A protein surface that mixes nonpolar side chains with polar and charged ones poses a double problem. A binder must cover the greasy patches while compensating the neighboring polar groups for the water it displaces. Here that surface belongs to a type III secretion system chaperone from Comamonadaceae, possibly just one domain of it. The binder is a nanobody with three variable loops, CDR1, CDR2 and CDR3. All structures and changes in binding come from computation, not measurement.

Target sequence: MNAVASSQPYSPQQVLAQAFDLEPALLFSETGQGQIQLDGALLHLQLYQENANVLLLMADLGQLPANDRRVIYQQMLVANSGWSALAGGALCTNESGERALLRLRLDLNTLDSEKLTHWLTAFVTAAEHWAAQLGAASPVHDQHAGAITASPQSVAFLHPIHLA

Starting nanobody: QVQLVESGGSLVQPGGSLRLSCAASGRTFSILTMGWFRQAPGKEREFVAAIRLIGGITNYADSAKGRFTLSRDNTKNTVYLQMNSLKPDDTAVYYCAAANVLRLRLREETVAYWGQGTQVTVSS

This is the structural model for those sequences.
């Protein structure tokens, strides 16, 4: 198999929206923000294409059980010692420690459409797995893609100021 | 450019078990989800189960939950449907399906590639 090298520009918006069977305008705002309700997690996306050409992924895995949080945090720390189980991302909490998050930053300059699709798939799969594994409160059953409501705390992690 | 080859369909008694397989070949790296639909005589084709190839997360139709298990081998492009506690209502042609989308609950219109189908008959 020949080494794959991509010199062709691609549309991250189209690749990402197509993976969820959406048109890009239904997924992304004019500022590059998007959100998708997954089975077990709420996925936030932020594209920055002017300067950094970066995709930020953040999955809100839900509220952790109130009991045994020390054990849960230890489980999360142990999970972070492995590379493949988190799709190269980081498992963490919001500021209050009550919600679990999975986060990943992708440099779009190093990817093509196939590699971006691969990393997105691995991330979504890891998010759904860890939402279940940590006992986080599951999202309400939802048949709609492109859920529009974003958590203010989750959106703050994706704000452009955090990239500068 | 993707071919799906099913196997394993046969005649089985009620309460019995059967394992179907589907192997994908060709330019498969765009395939994100694989699964199974079935079509009983005189009925519309219906979703049975799907698995996301990376990570192995599954989704099942209500009629399959608890009785059917969808899995994949250590390579990424062969999936298996283990069917236990089979009932006459499970009699159908089972179709392997592959899609370029992450959603596990597939619809017919989002399926990119279909197999030719394998007959499962549950009868005493």
């Amino acid at each position: 198999m020949n080494a794959v090298a991509s010199s062709q520009p691609y549309s991250p918006q189209q690749v990402l929206a197509q993976a969820f069977d959406l048109e890009p305008a239904l997924l992304f705002s004019e500022t590059g923000q998007g959100q998708i309700q997954l089975d077990g997690a709420l996925l936030h996306l932020q594209l920055y294409q002017e300067n950094a050409n970066v995709l930020l992924l953040m999955a809100d895995l839900g509220q952790l059980p109130a009991n045994d949080r020390r054990v849960i945090y230890q489980q999360m720390l142990v999970a972070n010692s492995g590379w493949s189980a988190l799709a190269g991302g980081a498992l963490c909490t919001n500021e209050s420690g009550e919600r679990a998050l999975l986060r990943l930053r992708l440099d779009l300059n190093t990817l093509d459409s196939e590699k971006l699709t691969h990393w997105l798939t691995a991330f979504v799969t890891a998010a759904e797995h860890w939402a279940a594994q940590l006992g986080a409160a599951s999202p309400v059953h939802d048949q709609h893609a492109g859920a529009i409501t974003a958590s203010p705390q989750s959106v703050a992690f994706l704000h452009p100021i955090h990239l500068a | 450019q993707v071919q799906l080859v099913e196997s394993g369909g046969s005649l089985v008694q009620p309460g019995g078990s059967l394992r179907l397989s589907c192997a994908a070949s060709g330019r498969t790296f765009s395939i994100l989800t694989m699964g199974w639909f079935r079509q009983a005589p005189g009925k519309e084709r219906e979703f049975v189960a799907a698995i996301r190839l990376i990570g192995g997360i599954t989704n099942y139709a209500d009629s399959a939950k608890g009785r059917f298990t969808l899995s994949r081998d250590n390579t990424k492009n062969t999936v298996y449907l283990q069917m236990n506690s089979l009932k006459p209502d499970d009699t159908a042609v089972y179709y392997c399906a592959a899609a370029n989308v992450l959603r596990l609950r597939l619809r017919e219109e989002t399926v990119a590639y279909w197999g030719q189908g394998t007959q499962v008959t549950v009868s005493s």

Residues are numbered sequentially along each chain, not by an antibody scheme. Every swap is made in the nanobody, and each variant is compared with the baseline, the best design so far.

## Variant 1: Position 54

The first variant has histidine in place of Ile54 in CDR2. The starting nanobody cannot be placed reliably on the target, so the isoleucine has no assignable contacts. The predicted effect is favorable for binding, and this variant becomes the baseline.

His54 rests against the target's Thr121, Ala122 and Thr125, with side-chain and backbone hydrogen bonds to Thr125. A ring that can both pack and hydrogen-bond probably suits this threonine-bearing helix better than a pure hydrocarbon does.

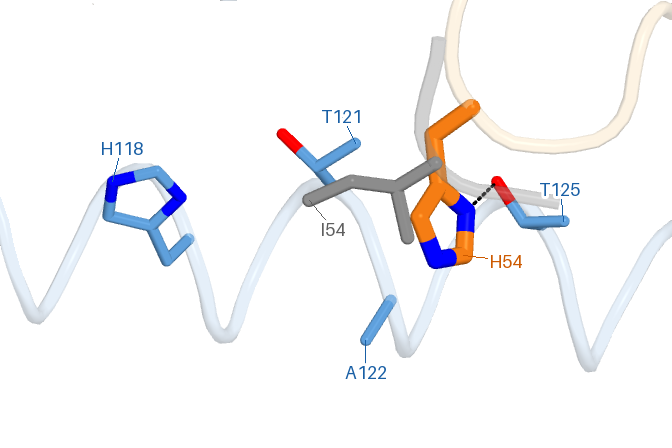
Histidine (orange) in place of Ile54 (gray), with target residues His118, Thr121, Ala122 and Thr125 in blue. The close-ups each come from a single predicted structure, whose polar contacts are dashed; only those that persist from model to model count as bonds in the text.

## Variant 2: Positions 107 and 110

CDR3 receives leucine in place of Arg107 and proline in place of Thr110. Both original residues engage the target's Asp21, the arginine through a salt bridge and the threonine through packing and a hydrogen bond. The predicted affinity trails far behind that of the baseline, and both swaps are dropped.

No dependable binding arrangement remains. Neither new side chain can donate a hydrogen bond to Asp21, and proline may also distort the loop, but the two effects cannot be separated.

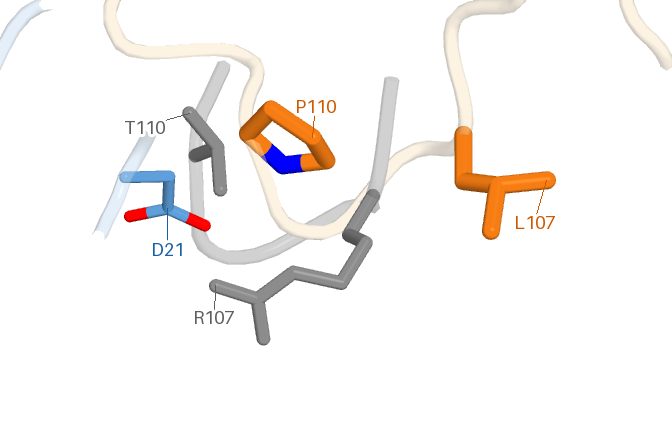
Leucine in place of Arg107 and proline in place of Thr110, with the target's Asp21.

## Variant 3: Positions 100 and 104

This variant carries threonine in place of Asn100 and tyrosine in place of Leu104, both in CDR3. Asn100 only grazes the target's Gln18 and Ala19, and Leu104 just reaches its Asp39. Think of the pair as a large downgrade to predicted binding; the baseline stands.

The nanobody's placement again becomes uncertain. Such light contacts do not explain the loss, and either swap could be responsible.

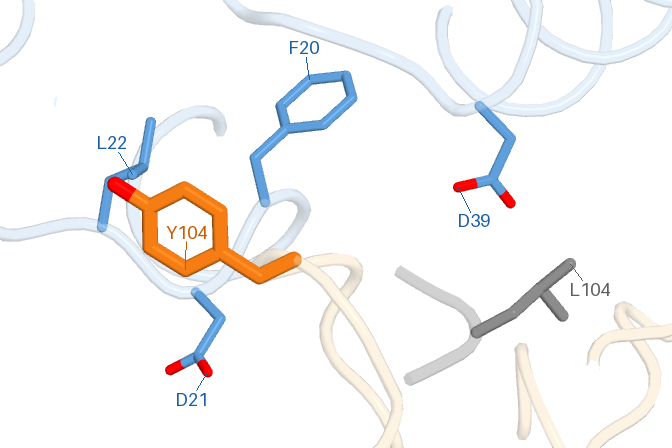
Tyrosine in place of Leu104, overlaid on the earlier design's pose, with the target's Phe20, Asp21, Leu22 and Asp39.

## Variant 4: Position 29

In CDR1, leucine goes in place of Phe29, which brushes the target's Glu114 and His118. Modelled recognition of the target is essentially intact, and the baseline is unchanged.

Leu29 makes no lasting contact, and the nanobody's Arg103 stops packing against the target's Phe20. Apparently neither that packing nor the ring at position 29 contributes much.

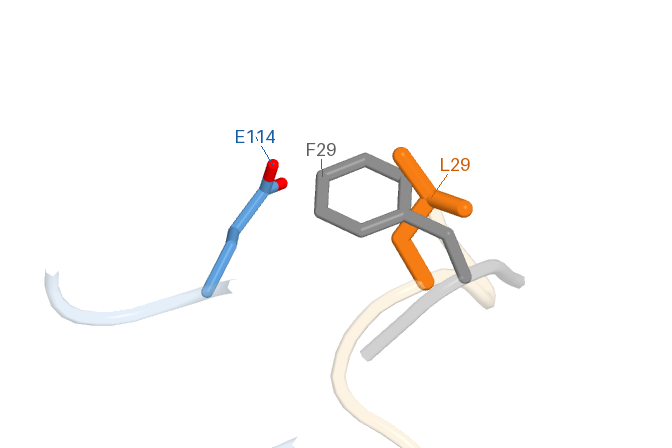
Leucine in place of Phe29, with the target's Glu114.

## Variant 5: Position 103

The swap considered here is lysine in place of Arg103 in CDR3. The arginine hydrogen-bonds to the target backbone at Phe20 and Gln37 and lies against Phe20. Predicted binding worsens, so arginine stays.

Lys103 settles against the target's Asp21 and makes neither hydrogen bond. Since both side chains are positive, charge alone seems insufficient. Arginine's broad guanidinium group is probably better at bridging two stretches of backbone.

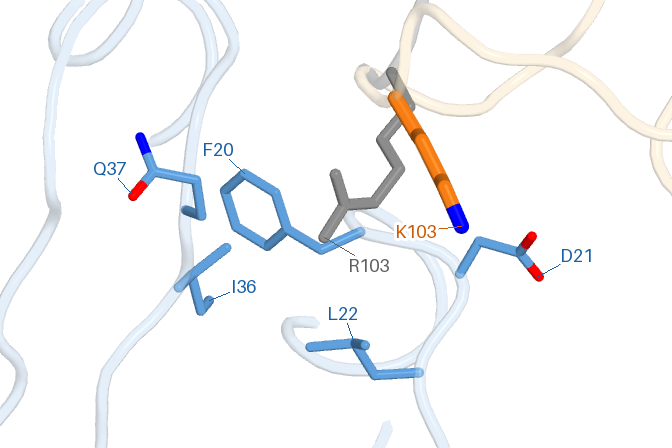
Lysine in place of Arg103, with the target's Phe20, Asp21, Leu22, Ile36 and Gln37.

## Variant 6: Position 29

Serine now stands in place of Phe29, the CDR1 residue that skims the target's Glu114 and His118. The computed interaction is largely unaffected, and the baseline keeps phenylalanine.

Ser29 finds no consistent partner. When a nonpolar and a small polar replacement are equally tolerated, the position is likely peripheral.

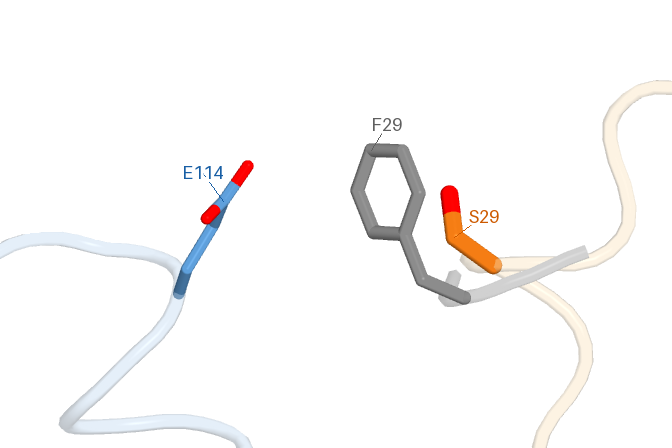
Serine in place of Phe29, with the target's Glu114.

## Variant 7: Positions 55 and 110

This variant combines glutamate in place of Gly55 in CDR2 with tyrosine in place of Thr110 in CDR3. Gly55 scarcely meets the target's Thr125, while Thr110 touches and hydrogen-bonds to its Asp21. The predicted effect is strongly unfavorable for binding, and neither swap is kept.

The complex can no longer be modelled with confidence. Glutamate may be repelled by this acidic site, or tyrosine may be too bulky beside Asp21. Both variants that alter Thr110 fare badly, but each carries a second swap.

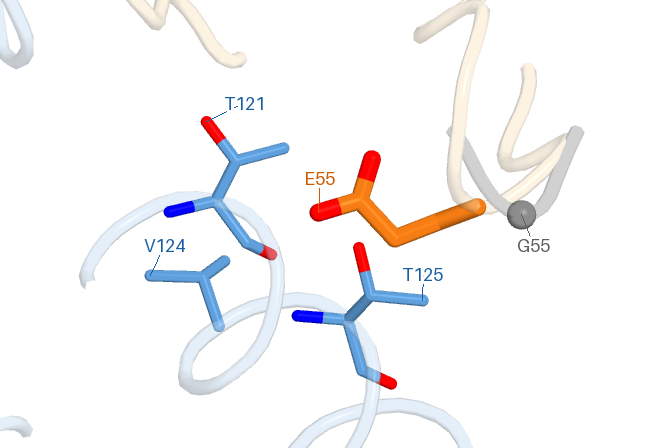
Glutamate in place of Gly55, overlaid on the earlier design's pose, with the target's Thr121, Val124 and Thr125.

## Variant 8: Position 57

CDR2 takes arginine in place of Ile57, which makes only glancing contact with the target's Glu128. The predicted affinity exceeds that of the baseline, so Arg57 is carried forward with His54.

Arg57 lies along Glu128 and forms a salt bridge with it. This pairing of opposite charges appears to outweigh the packing lost between the nanobody's Leu102 and the target's Ala19.

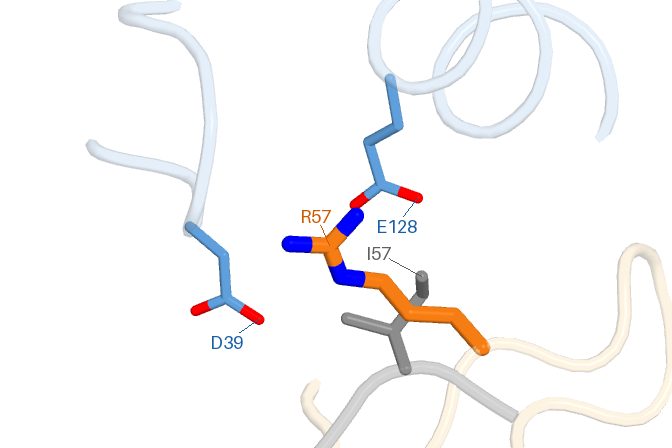
Arginine in place of Ile57, with the target's Asp39 and Glu128.

## Variant 9: Positions 100 and 101

Two CDR3 neighbors change, with lysine in place of Asn100 and threonine in place of Val101. Asn100 lightly touches the target's Gln18 and Ala19, and Val101 sits against its Asp21. The pair amounts to an upgrade in predicted binding, and both swaps join the baseline.

Lys100 packs against Gln18, and Thr101 hydrogen-bonds to the backbone of Ala19, while the nanobody's Leu102 loses its packing with the target's Leu120. Threonine adds a hydroxyl within roughly valine's shape, and lysine may complement the site's negative charge. Either or both could account for the gain.

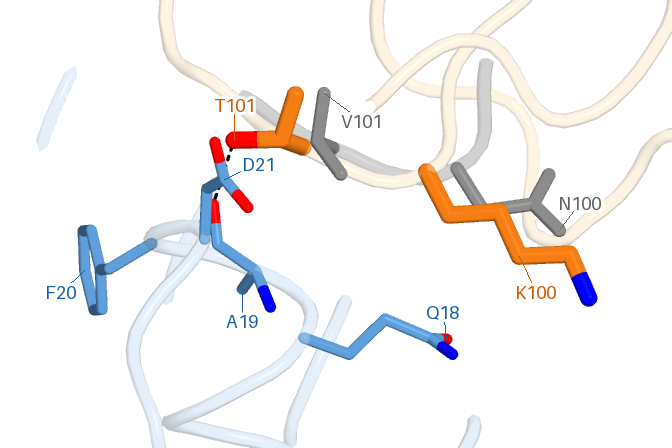
Lysine in place of Asn100 and threonine in place of Val101, with the target's Gln18, Ala19, Phe20 and Asp21.

## Variant 10: Position 32

CDR1 has threonine in place of Leu32, which nestles against the target's Ala19 and Thr117. Modelled recognition of the target is poorer, so leucine is retained.

Thr32 only grazes the target's Thr117 and Thr121, probably because it is too short to fill the space. Two contacts gained elsewhere do not compensate: the nanobody's Arg27 forms a salt bridge with target Glu114, and its Leu102 regains target Leu120.

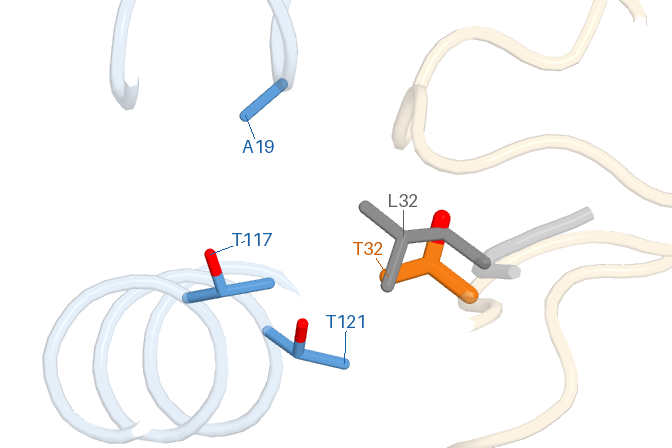
Threonine in place of Leu32, with the target's Ala19, Thr117 and Thr121.

## Variant 11: Position 54

The subject here is isoleucine in place of His54, which restores the starting residue. In the baseline, the histidine contacts the target's Thr121 and Thr125 and hydrogen-bonds to the latter. Predicted binding worsens, and histidine remains.

Ile54 packs against both threonines but lacks the hydrogen bond, and the nanobody's Arg52 loses its salt bridge to the target's Asp39. Because the packing survives, histidine's advantage likely lies in polar interactions.

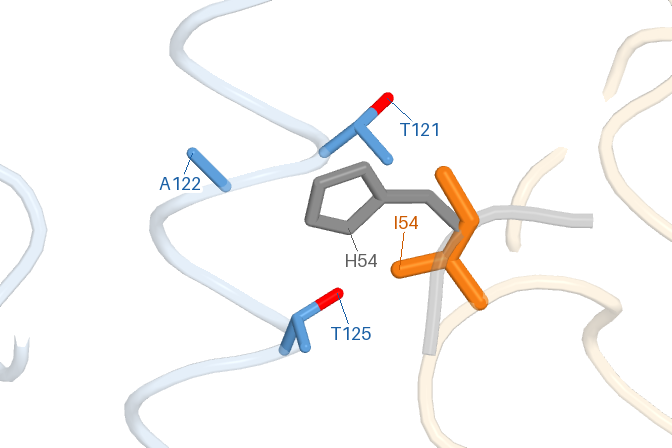
Isoleucine in place of His54, with the target's Thr121, Ala122 and Thr125.

## Variant 12: Position 29

Leucine in place of Phe29 is tried on the current baseline, where the ring rests against the target's Glu114. The computed interaction is about the same, and the swap is not adopted.

Leu29 keeps only a faint contact with Glu114, which again suggests that packing here matters little.

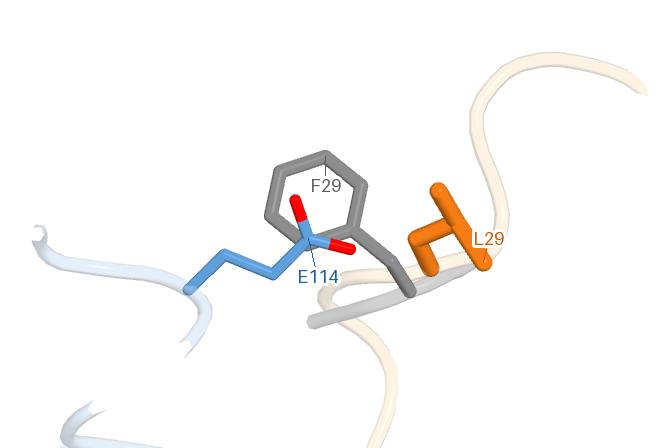
Leucine in place of Phe29, shown with the target's Glu114.

## Variant 13: Positions 32 and 102

Threonine in place of Leu32 is paired with methionine in place of Leu102 in CDR3. Leu32 contacts the target's Ala19 and Thr117. Leu102 packs against its Phe20, Thr121 and Val124 and shares a backbone-to-backbone hydrogen bond with Ala19. The predicted effect is unfavorable for binding, and the baseline stands.

Met102 keeps all of Leu102's contacts and adds packing with the target's Ala19 and Leu120, but Thr32 hardly reaches Thr117 and Thr121. Elsewhere in the nanobody, His54 gains contact with target Ala122, Arg52 loses its bridge to target Asp39, and Arg103 loses its hydrogen bond and packing with target Phe20. Thr32 is the likelier cause, since it is also unfavorable alone.

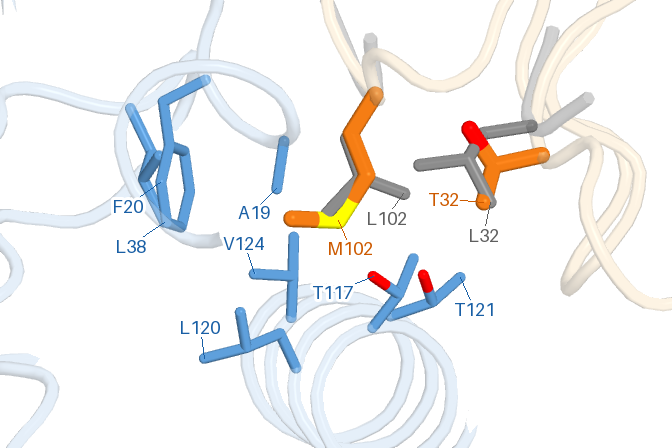
Threonine in place of Leu32 and methionine in place of Leu102, with target residues including Ala19, Phe20, Thr117 and Leu120.

## Variant 14: Positions 102 and 103

Methionine in place of Leu102 now accompanies serine in place of Arg103. Leu102 has the contacts just described. Arg103 hydrogen-bonds to the target backbone at Phe20 and Gln37 and lies against Phe20, Asp21 and Leu38. The predicted affinity roughly equals that of the baseline, which is kept.

Met102 again adds packing with target Ala19 and Leu120, while Ser103 hydrogen-bonds to the backbone of the target's Gly146 and touches its Ile148. The nanobody's Thr101 gains packing and a hydrogen bond to the backbone at Asp21, and its Arg57 takes over from Arg52 in pairing with target Asp39. These gains may offset the loss of Arg103, although neither swap is tested alone.

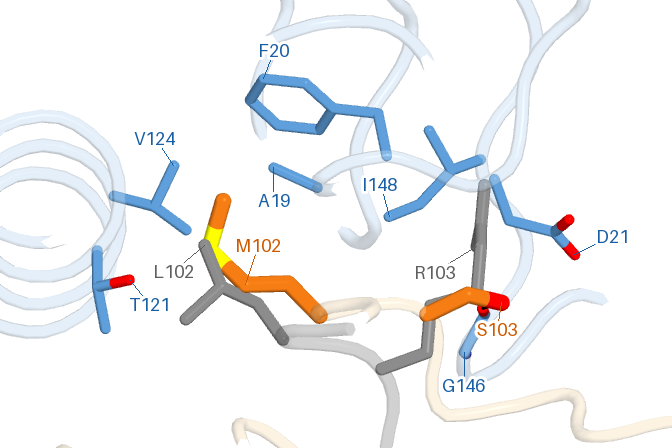
Methionine in place of Leu102 and serine in place of Arg103, with target residues including Ala19, Phe20, Gly146 and Ile148.

## Variant 15: Position 52

CDR2 receives methionine in place of Arg52, which forms salt bridges with the target's Asp39 and Glu128. Think of this swap as a large downgrade to predicted binding; it is discarded.

Met52 merely brushes Glu128, and the nanobody shifts on the target. Methionine is long but uncharged, so the arginine's two salt bridges probably help fix the binding orientation.

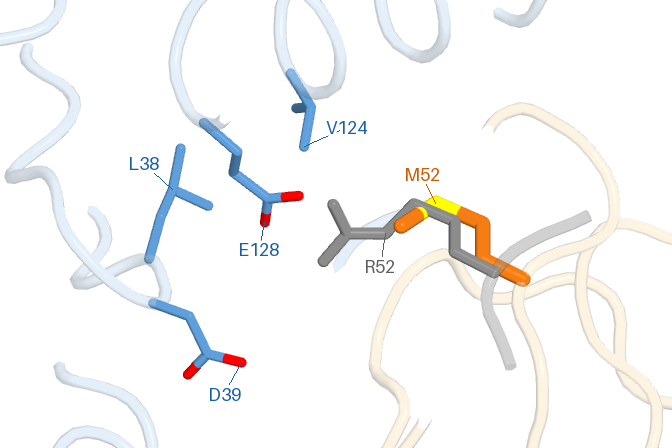
Methionine in place of Arg52, with the target's Leu38, Asp39, Val124 and Glu128.

## The resulting design

The best design carries His54, Arg57, Lys100 and Thr101. It is predicted to bind far better than the starting nanobody, though its interface is modelled with only moderate confidence.

Final sequence: QVQLVESGGSLVQPGGSLRLSCAASGRTFSILTMGWFRQAPGKEREFVAAIRLHGGRTNYADSAKGRFTLSRDNTKNTVYLQMNSLKPDDTAVYYCAAAKTLRLRLREETVAYWGQGTQVTVSS

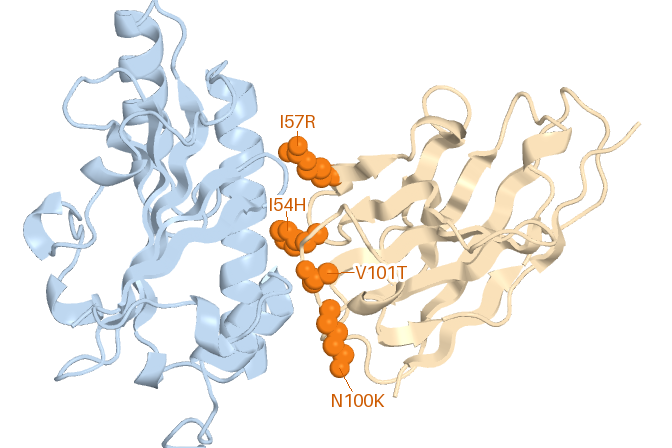
The final complex, with the target in pale blue, the nanobody in pale orange and the side chains that differ from the start as orange spheres.

## What the target asks of a binder

The predictions favor positive side chains facing the target's carboxylates: Arg52 between Asp39 and Glu128, Arg57 at Glu128, and probably Arg107 at Asp21, with Thr110 alongside. They also favor hydrogen bonding, from His54 to the target's Thr125 and from Arg103 and Thr101 to its backbone, although Thr101 is supported only together with Lys100. Nonpolar packing comes from Leu32, against target Ala19 and Thr117, and from Leu102, against target Phe20, Thr121 and Val124. Position 29 is permissive, and Met102 with Ser103 is a tolerated pair.

The predictions argue against removing the charge at position 52, shortening Leu32 to threonine, returning His54 to isoleucine, or treating lysine as equivalent to Arg103. The combinations of Leu107 with Pro110, Thr100 with Tyr104, and Glu55 with Tyr110 are also strongly disfavored.